# Fitting a minibinder to an N-acetyltransferase domain

Our target is an N-acetyltransferase domain-containing protein from Bacilli. The site we are looking at combines a largely hydrophobic helical surface with neighbouring strands and loops that carry many polar side chains.

Here is the target: MELRPETVTEKDYEQLLKIWEASVKATHDFLDPADLEALKTEIPTFLPLLQVTFWLDGNEVVGFSGTQSDHLEMLFLDPTFFHQGYGSVILKQLIKDQDVRFVDVNQDNLAAKHFYEKNGFELIDVSPLDGQGRPYPIEHRALVTEKG

And here is our starting minibinder, 93 residues long: MTVRELLERIARIAERESPEAYARVMKILRGIRGEEDKYYALAHLLNAMRNNEEMRRIYERLLEEMDEEERREFERLKEESERRVREFFERVT

This is the structural model for those sequences.
């Protein structure tokens, strides 16, 4: 199965933010509505820095991705498509068509860690501090090259 | 080479390439207000260079102009720029 990619542009940001917000609310425990709203305001200013893609099954937007060079920076699904294998399908297409080779995962995020391991991203390094200098280790994972 | 110097080189190449390329580059550069914004502007330009044919030609010209030392400095600035973008997106999970 393959999903249809469509390039996201500014006209699509409202829909993208709805997917992002729904996904985060379904998978994260956000403590402060003000922090969520602040991120919603900031995200659009950073989206032009990534290659942003909607992934469609028929006429339905399943989720979106954001890549920078060969790094996967964002991968979010609409919650109505959770647990149906869509994440792996998208990731395989990102590897094939957008040359994704690396992803960073918070060491404490076991679900994401298992997802990327299952899809061939092996641990290559751990940074003991996150990007803000806090003691929350970040796993740097790279795709294992195929043997042919 | 500094991130400012790299951005200035990109602007000069864009000006030679076309009025449209120059306008796109200058629009991004006019948003800079501080040092961190220079790195975000570079990330923006690098993204355009990957995804737009006209901007891709600017990238090719940039590489043709640089010697080995300048290429190492360019790669360092590119990595620094992309890392800052990555740090933002870590906050949005």
């Amino acid at each position: 199965m393959e999903l249809r990619p469509e390039t996201v542009t500014e006209k699509d940001y409202e829909q993208l933010l709805k997917i992002w917000e729904a996904s985060v609310k379904a998978t994260h425990d956000f403590l402060d509505p003000a922090d969520l709203e602040a991120l919603k305001t900031e995200i659009p200013t950073f989206l032009p820095l990534l290659q942003v893609t909607f992934w469609l099954d028929g006429n339905e937007v399943v989720g979106f991705s954001g890549t920078q060079s060969d790094h996967l920076e964002m991968l979010f699904l609409d919650p109505t498509f959770f647990h149906q294998g869509y994440g792996s399908v998208i990731l395989k297409q990102l590897i094939k068509d957008q040359d994704v080779r690396f992803v960073d995962v918070n060491q404490d995020n076991l679900a994401a860690k298992h997802f990327y391991e299952k899809n061939g991203f092996e641990l290559i390094d751990v940074s003991p501090l996150d990007g803000q200098g806090r003691p929350y280790p970040i796993e740097h994972r790279a795709l294992v090259t195929e043997k042919g | 080479m500094t991130v400012r110097e790299l951005l200035e080189r990109i602007a000069r190449i864009a000006e030679r390439e076309s009025p449209e390329a120059y306008a796109r580059v200058m629009k991004i550069l006019r948003g800079i207000r501080g040092e961190e914004d220079k790195y975000y502007a570079l990330a923006h330009l690098l993204n355009a260079m990957r995804n737009n044919e006209e901007m891709r030609r600017i990238y090719e010209r940039l590489l043709e102009e640089m010697d080995e030392e300048e290429r190492r400095e360019f790669e360092r600035l590119k990595e620094e720029s992309e890392r800052r973008v990555r740090e933002f997106f870590e906050r949005v999970t």

Every structure and outcome you will meet is a computed prediction, untested by experiment.

The binder meets the target with helix 3 and helix 5. Each variant makes its edits on the running best binder and is compared with it.

## Along the target's helical surface

We begin with Val85Thr + Phe88Trp, which is predicted to strengthen binding. Both helix 5 positions keep their target partners: Leu49 and Gln68 for position 85, and Glu42, Ile43 and Phe46 for position 88. Binder Ala43 also comes to touch target Leu49. Tryptophan offers a broader ring, and threonine may suit a half-polar neighbourhood, but we cannot separate their effects. We carry both forward.

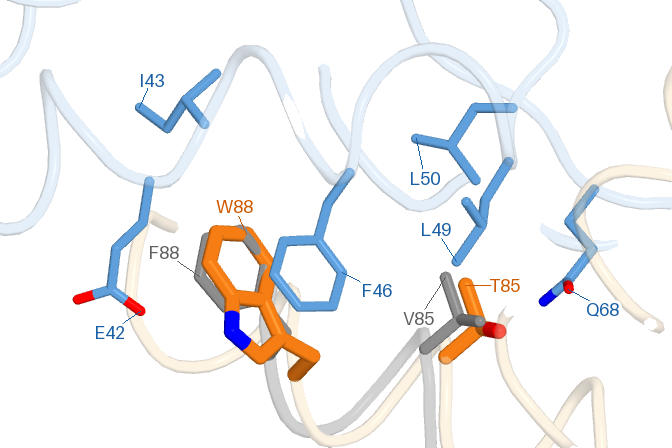
Val85Thr + Phe88Trp beside target Glu42, Ile43, Phe46, Leu49 and Gln68, with old side chains gray, new ones orange and target residues blue. The close-ups each come from a single predicted structure, whose polar contacts are dashed; the description keeps to bonds found in a majority of the models.

Ala43Val + Trp88Ser is predicted to bind far worse. The binder can no longer be placed reliably, so we have only the old contacts to reason from. Serine gives up the ring that lay against target Ile43 and Phe46, while valine on helix 3 may crowd target Leu49.

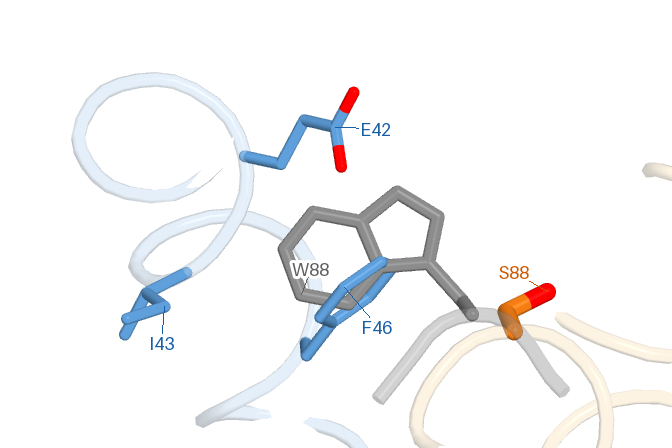
Trp88Ser with target Glu42, Ile43 and Phe46.

With Tyr40Met + Glu87Thr, predicted binding weakens sharply, and again no dependable complex emerges. In the running best, Tyr40 on helix 3 rests against target Phe46 and Leu49, and Glu87 on helix 5 touches target Gly131. A flexible methionine may be a poor substitute for that flat ring, though either edit could be responsible.

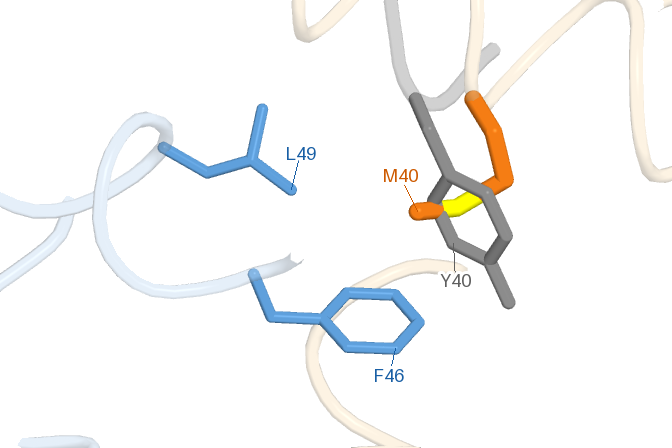
Tyr40Met with target Phe46 and Leu49.

Now take Thr85Ile + Trp88Phe, which is predicted to diminish binding greatly. Both positions keep their partners, binder Ile85 adds target Phe46, and binder Phe89 reaches target Glu73. The contacts do not explain the loss. Since the starting design also has Phe88 and trails the running best by less, we may suspect that isoleucine is too bulky at 85.

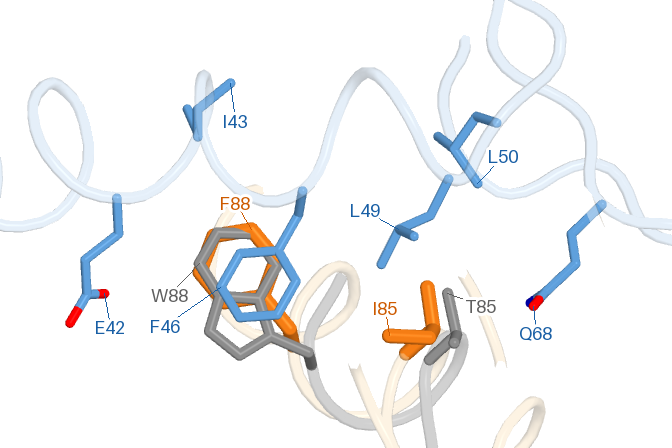
Thr85Ile + Trp88Phe among target Glu42, Ile43, Phe46, Leu49 and Gln68.

## The far end of helix 5

Glu87Ser + Glu90Lys is predicted to weaken binding severely. Binder Glu90 sits near target Asp104, a like charge, so lysine looks attractive on paper. But Glu90 also hydrogen bonds to the backbone of target Gly131 and touches target Ile138, while binder Glu87 leans on that same glycine. Perhaps those contacts outweigh the repulsion; the variant's placement is too uncertain to tell.

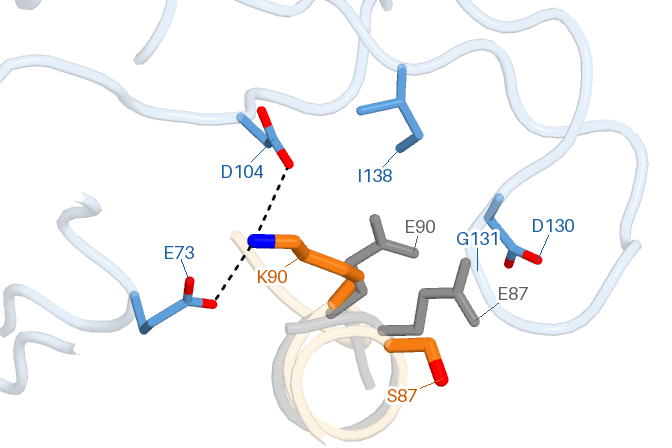
Glu87Ser + Glu90Lys near target Asp104, Gly131 and Ile138.

For Ala43Tyr + Val92Ile, the prediction is much worse binding, with no trustworthy arrangement of the chains. Binder Val92 had nestled among target Trp20, Leu39 and Ile43, its backbone hydrogen bonded to Trp20. Isoleucine adds only a carbon there, whereas tyrosine puts a whole ring where alanine met target Leu49. Crowding is plausible at either spot.

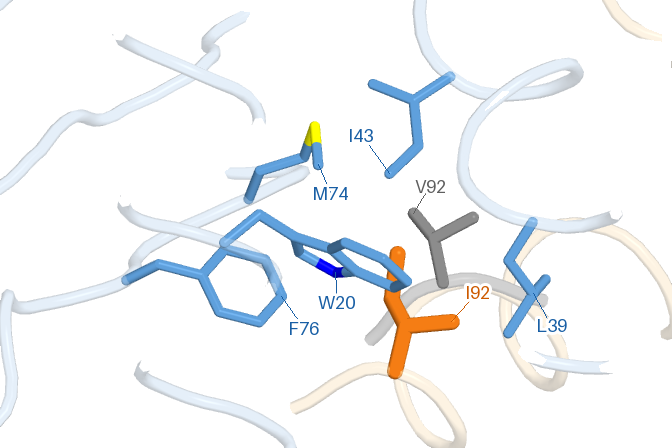
Val92Ile with target Trp20, Leu39, Ile43, Met74 and Phe76.

## Hydrogen bonds to the target's loops and strands

Asn47Thr + Phe89Ile is predicted to bind far worse. On helix 3, Asn47 hydrogen bonds to the backbone of target Pro48, Leu50 and Gln51; the shorter threonine bonds to that of Leu49 instead. On helix 5, Ile89 keeps target Phe46 and Leu50 but trades Met74 for Glu73. Binder Trp88 shifts too, gaining other contacts while leaving target Ile43. The edits seem to disturb how both helices sit.

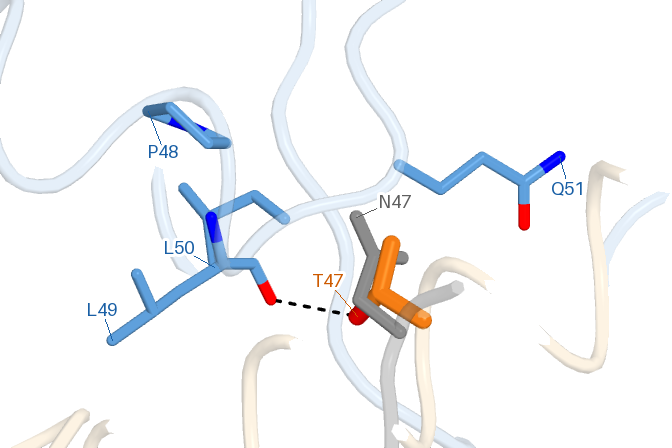
Asn47Thr alongside target Pro48, Leu49, Leu50 and Gln51.

Next, Arg50Lys + Glu82Asn is predicted to diminish binding. Binder Arg50 and Glu82 hydrogen bond to target Ser69 from helices 3 and 5, and neither replacement keeps that bond, probably for lack of reach. Binder Arg86 also loses its hydrogen bond to target His71 and its salt bridge to Glu73. Notice that keeping a charge, as lysine does, need not keep an interaction.

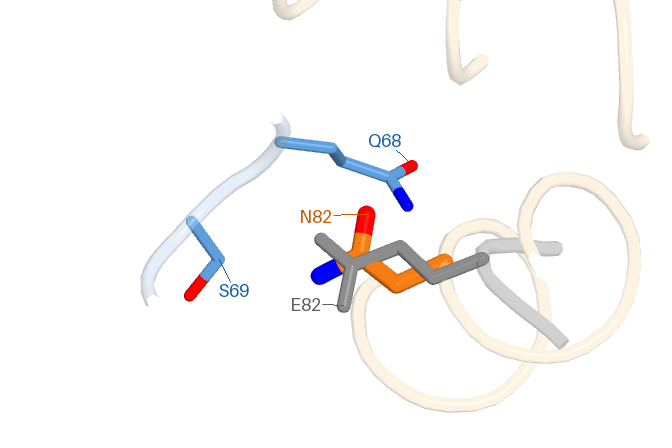
Glu82Asn with target Gln68 and Ser69.

## Helix 3 and the binder's tail

Ala48Leu + Thr93Asn is predicted to boost binding. At the binder's tip, Thr93 only grazed target Glu73 and Phe76; asparagine hydrogen bonds to the Glu73 backbone and settles against Phe76. Position 48, on helix 3, has no lasting contact with the target before or after. A better anchored tail is the visible explanation, but leucine could help within the binder itself. Both edits join the running best.

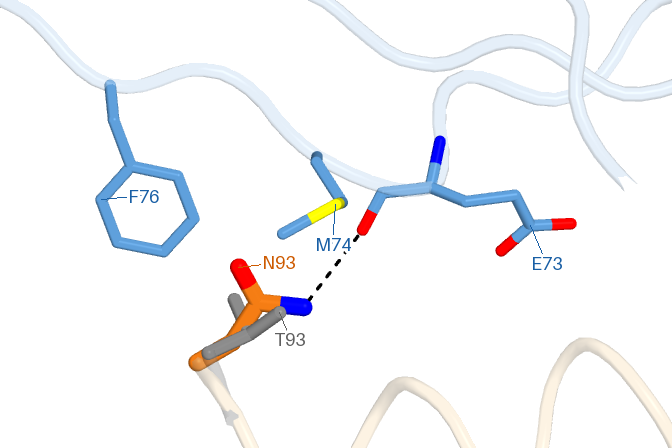
Thr93Asn with target Glu73, Met74 and Phe76.

Ala43Met + His44Trp brings a large drop in predicted binding. Binder Met43 keeps target Leu49 and reaches Gln68, but Trp44 holds only target Pro48, where histidine also touched Leu49. Further along helix 3, Asn47 loses its bond to the target Gln51 backbone, and Asn51 loses touch with that residue. The bigger side chains may prop the helix away from the surface.

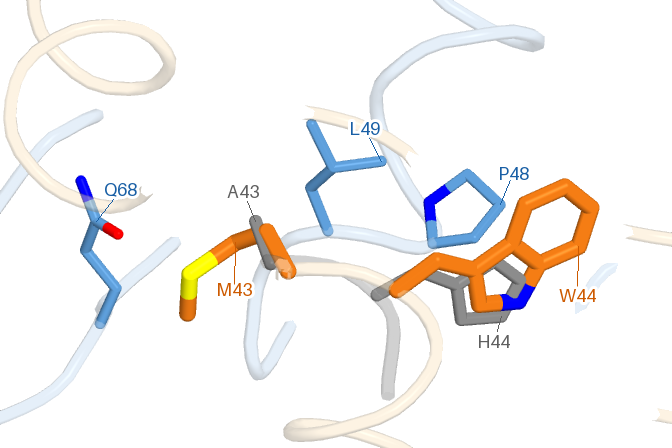
Ala43Met + His44Trp facing target Pro48, Leu49 and Gln68.

Then comes Arg91Val + Asn93Leu, predicted to weaken binding. Binder Val91 still touches target Leu39 and Gln132 but cannot make arginine's salt bridge to Glu42. Binder Leu93 leaves target Glu73 and Phe76 for Asp104 and Val105, its backbone bonding to His28 and Asn106, and binder Val92 loses its bond to target Trp20. The tail's new contacts apparently do not repay these losses.

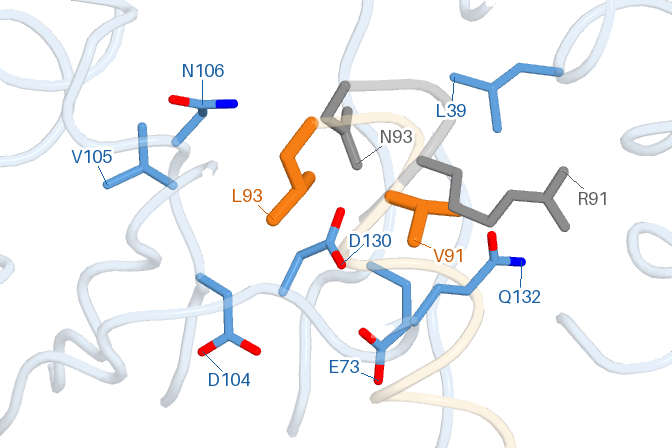
Arg91Val + Asn93Leu with target Leu39, Glu73, Asp104, Val105 and Gln132.

## Around target Glu42 and Phe46

Glu82Trp + Arg91Leu is predicted to bind much worse. Binder Trp82 lies against target Gln68 and Ser69 without the former hydrogen bonds. Binder Leu91 keeps target Leu39 and meets Arg134, but the Glu42 salt bridge is gone. Despite new hydrogen bonds elsewhere, hydrophobic side chains seem a poor exchange for charged ones that had polar partners.

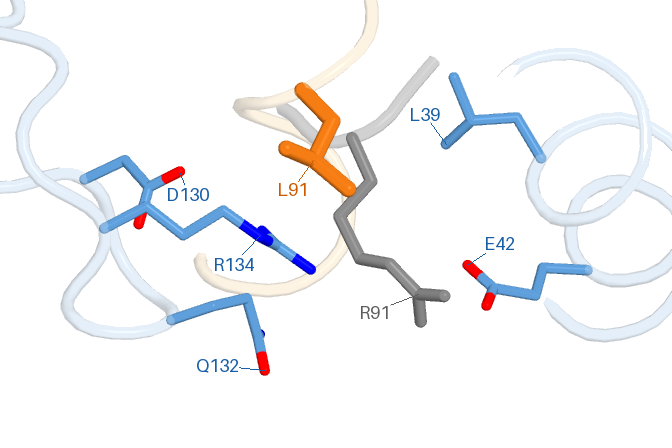
Arg91Leu with target Leu39, Glu42, Gln132 and Arg134.

With Trp88Met + Arg91Asn, predicted binding diminishes steeply. Binder Met88 retains target Phe46 but loses Glu42 and Ile43, while Asn91 hydrogen bonds to target Arg134 in place of arginine's contacts. Neither position now engages target Glu42, which suggests a looser hold on that helix.

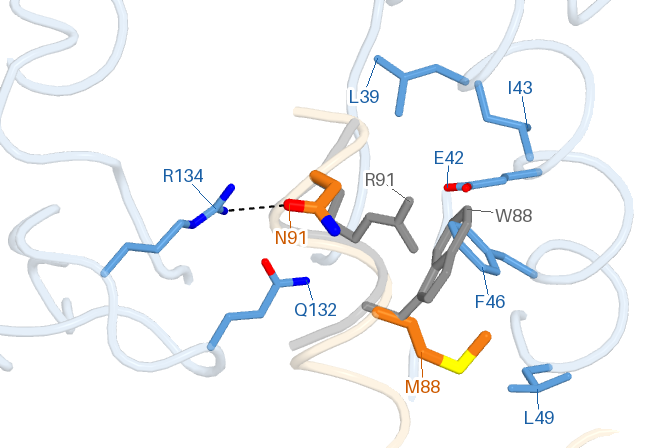
Trp88Met + Arg91Asn among target Glu42, Ile43, Phe46 and Arg134.

Asn47Leu + Trp88Thr is predicted to weaken binding greatly, and it leaves us no credible complex to inspect. Leucine is about the size of asparagine but has no amide to bond with the target backbone. Threonine cannot cover target Ile43 and Phe46 as tryptophan did. Each binder helix has probably lost a foothold.

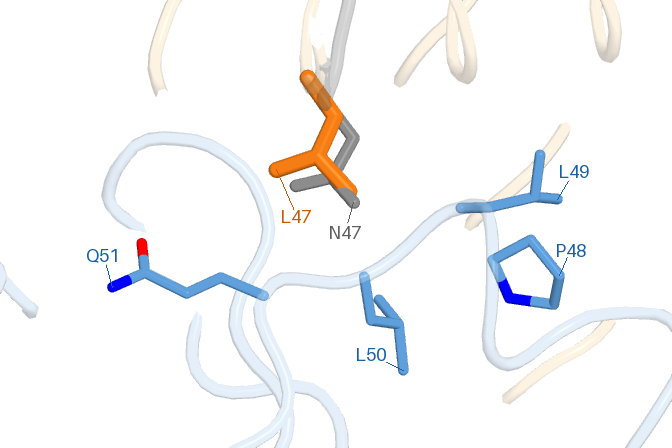
Asn47Leu alongside target Pro48, Leu49, Leu50 and Gln51.

## Among the target's aromatic side chains

Arg50Tyr + Val92Met is predicted to bind worse. Binder Tyr50 touches target Gln51 and gives up the Ser69 hydrogen bond. Binder Met92 keeps target Trp20 and Ile43 and adds Leu39 and Met74, but its backbone bond moves from Trp20 to His28, and binder Asn93 comes off target Phe76. The longer side chain may gain its packing by displacing the tail.

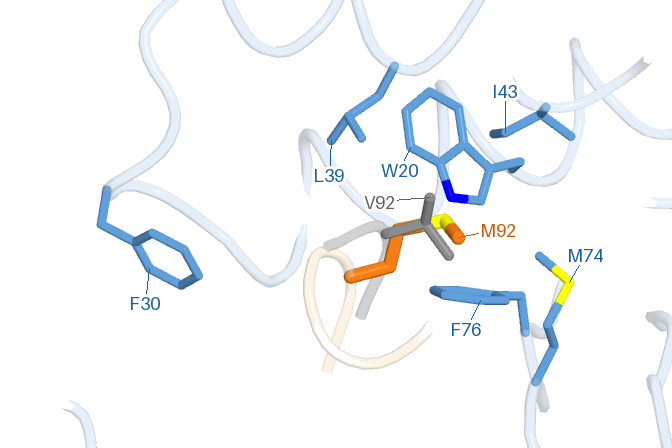
Val92Met with target Trp20, Leu39, Ile43, Met74 and Phe76.

Trp88Phe + Asn93Thr is predicted to diminish binding. Binder Phe88 has the same target partners as tryptophan, with a smaller ring. Binder Thr93 keeps the bond to the target Glu73 backbone but loses Phe76, and binder Glu90 slips off target Ile138. Reduced packing is a reasonable reading, though we cannot apportion it between the edits.

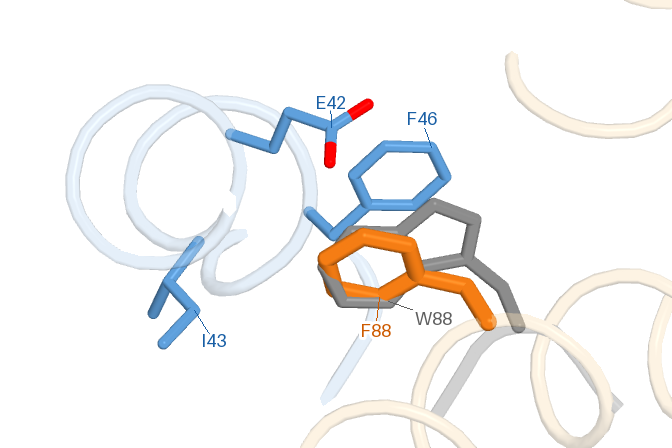
Trp88Phe with target Glu42, Ile43 and Phe46.

Thr85Val + Trp88Phe is predicted to weaken binding. Both positions keep their target neighbours, and binder Phe89 adds target Glu73, so the contacts offer little explanation. This does undo our opening edits, and it agrees with that comparison: threonine with tryptophan is favored over valine with phenylalanine.

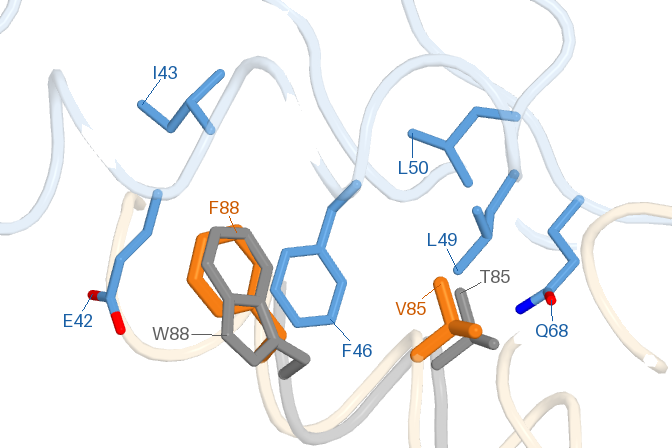
Thr85Val + Trp88Phe among target Glu42, Ile43, Phe46, Leu49 and Gln68.

## The whole interface

Our best design overall carries Ala48Leu + Val85Thr + Phe88Trp + Thr93Asn. It is predicted to bind far better than the start, and its interface is modelled with confidence.

Here is its sequence: MTVRELLERIARIAERESPEAYARVMKILRGIRGEEDKYYALAHLLNLMRNNEEMRRIYERLLEEMDEEERREFERLKEESERRTREWFERVN

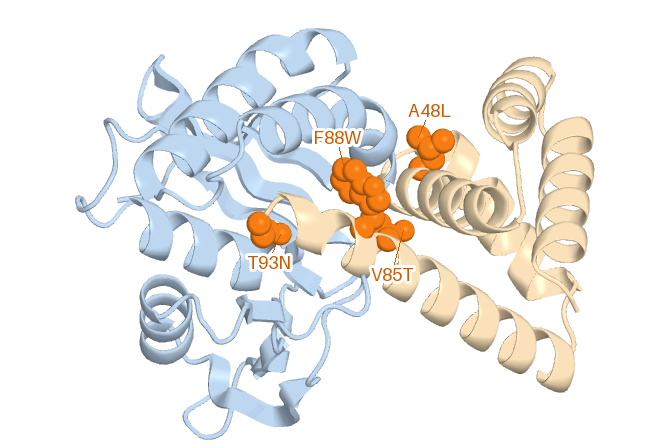
The final complex, with the target pale blue, the binder pale orange and side chains that differ from the start as orange spheres.

So what does this target want? Because the edits come in pairs, preferences at single positions are inferences. The predictions favor aromatic rings around target Phe46, from binder Tyr40, Phe89 and Trp88; every variant that replaces that tryptophan fares worse. Beside target Leu49 they favor modest sizes, with binder Ala43, His44 and Thr85.

Around this core, they favor polar side chains with the right reach: binder Asn47 for the target backbone, Arg50 and Glu82 for target Ser69, and Arg91 for target Glu42. Binder Arg86, never edited, pairs with target Glu73, and binder Glu87 and Glu90 meet the target's Gly131 loop. At the tail, they favor a compact Val92 against target Trp20, and Asn93 against target Glu73 and Phe76.

The changes to avoid, as far as these predictions go, are shrinking the aromatic residues, adding bulk beside target Leu49, and trading hydrogen bonds or salt bridges for hydrophobic contact alone.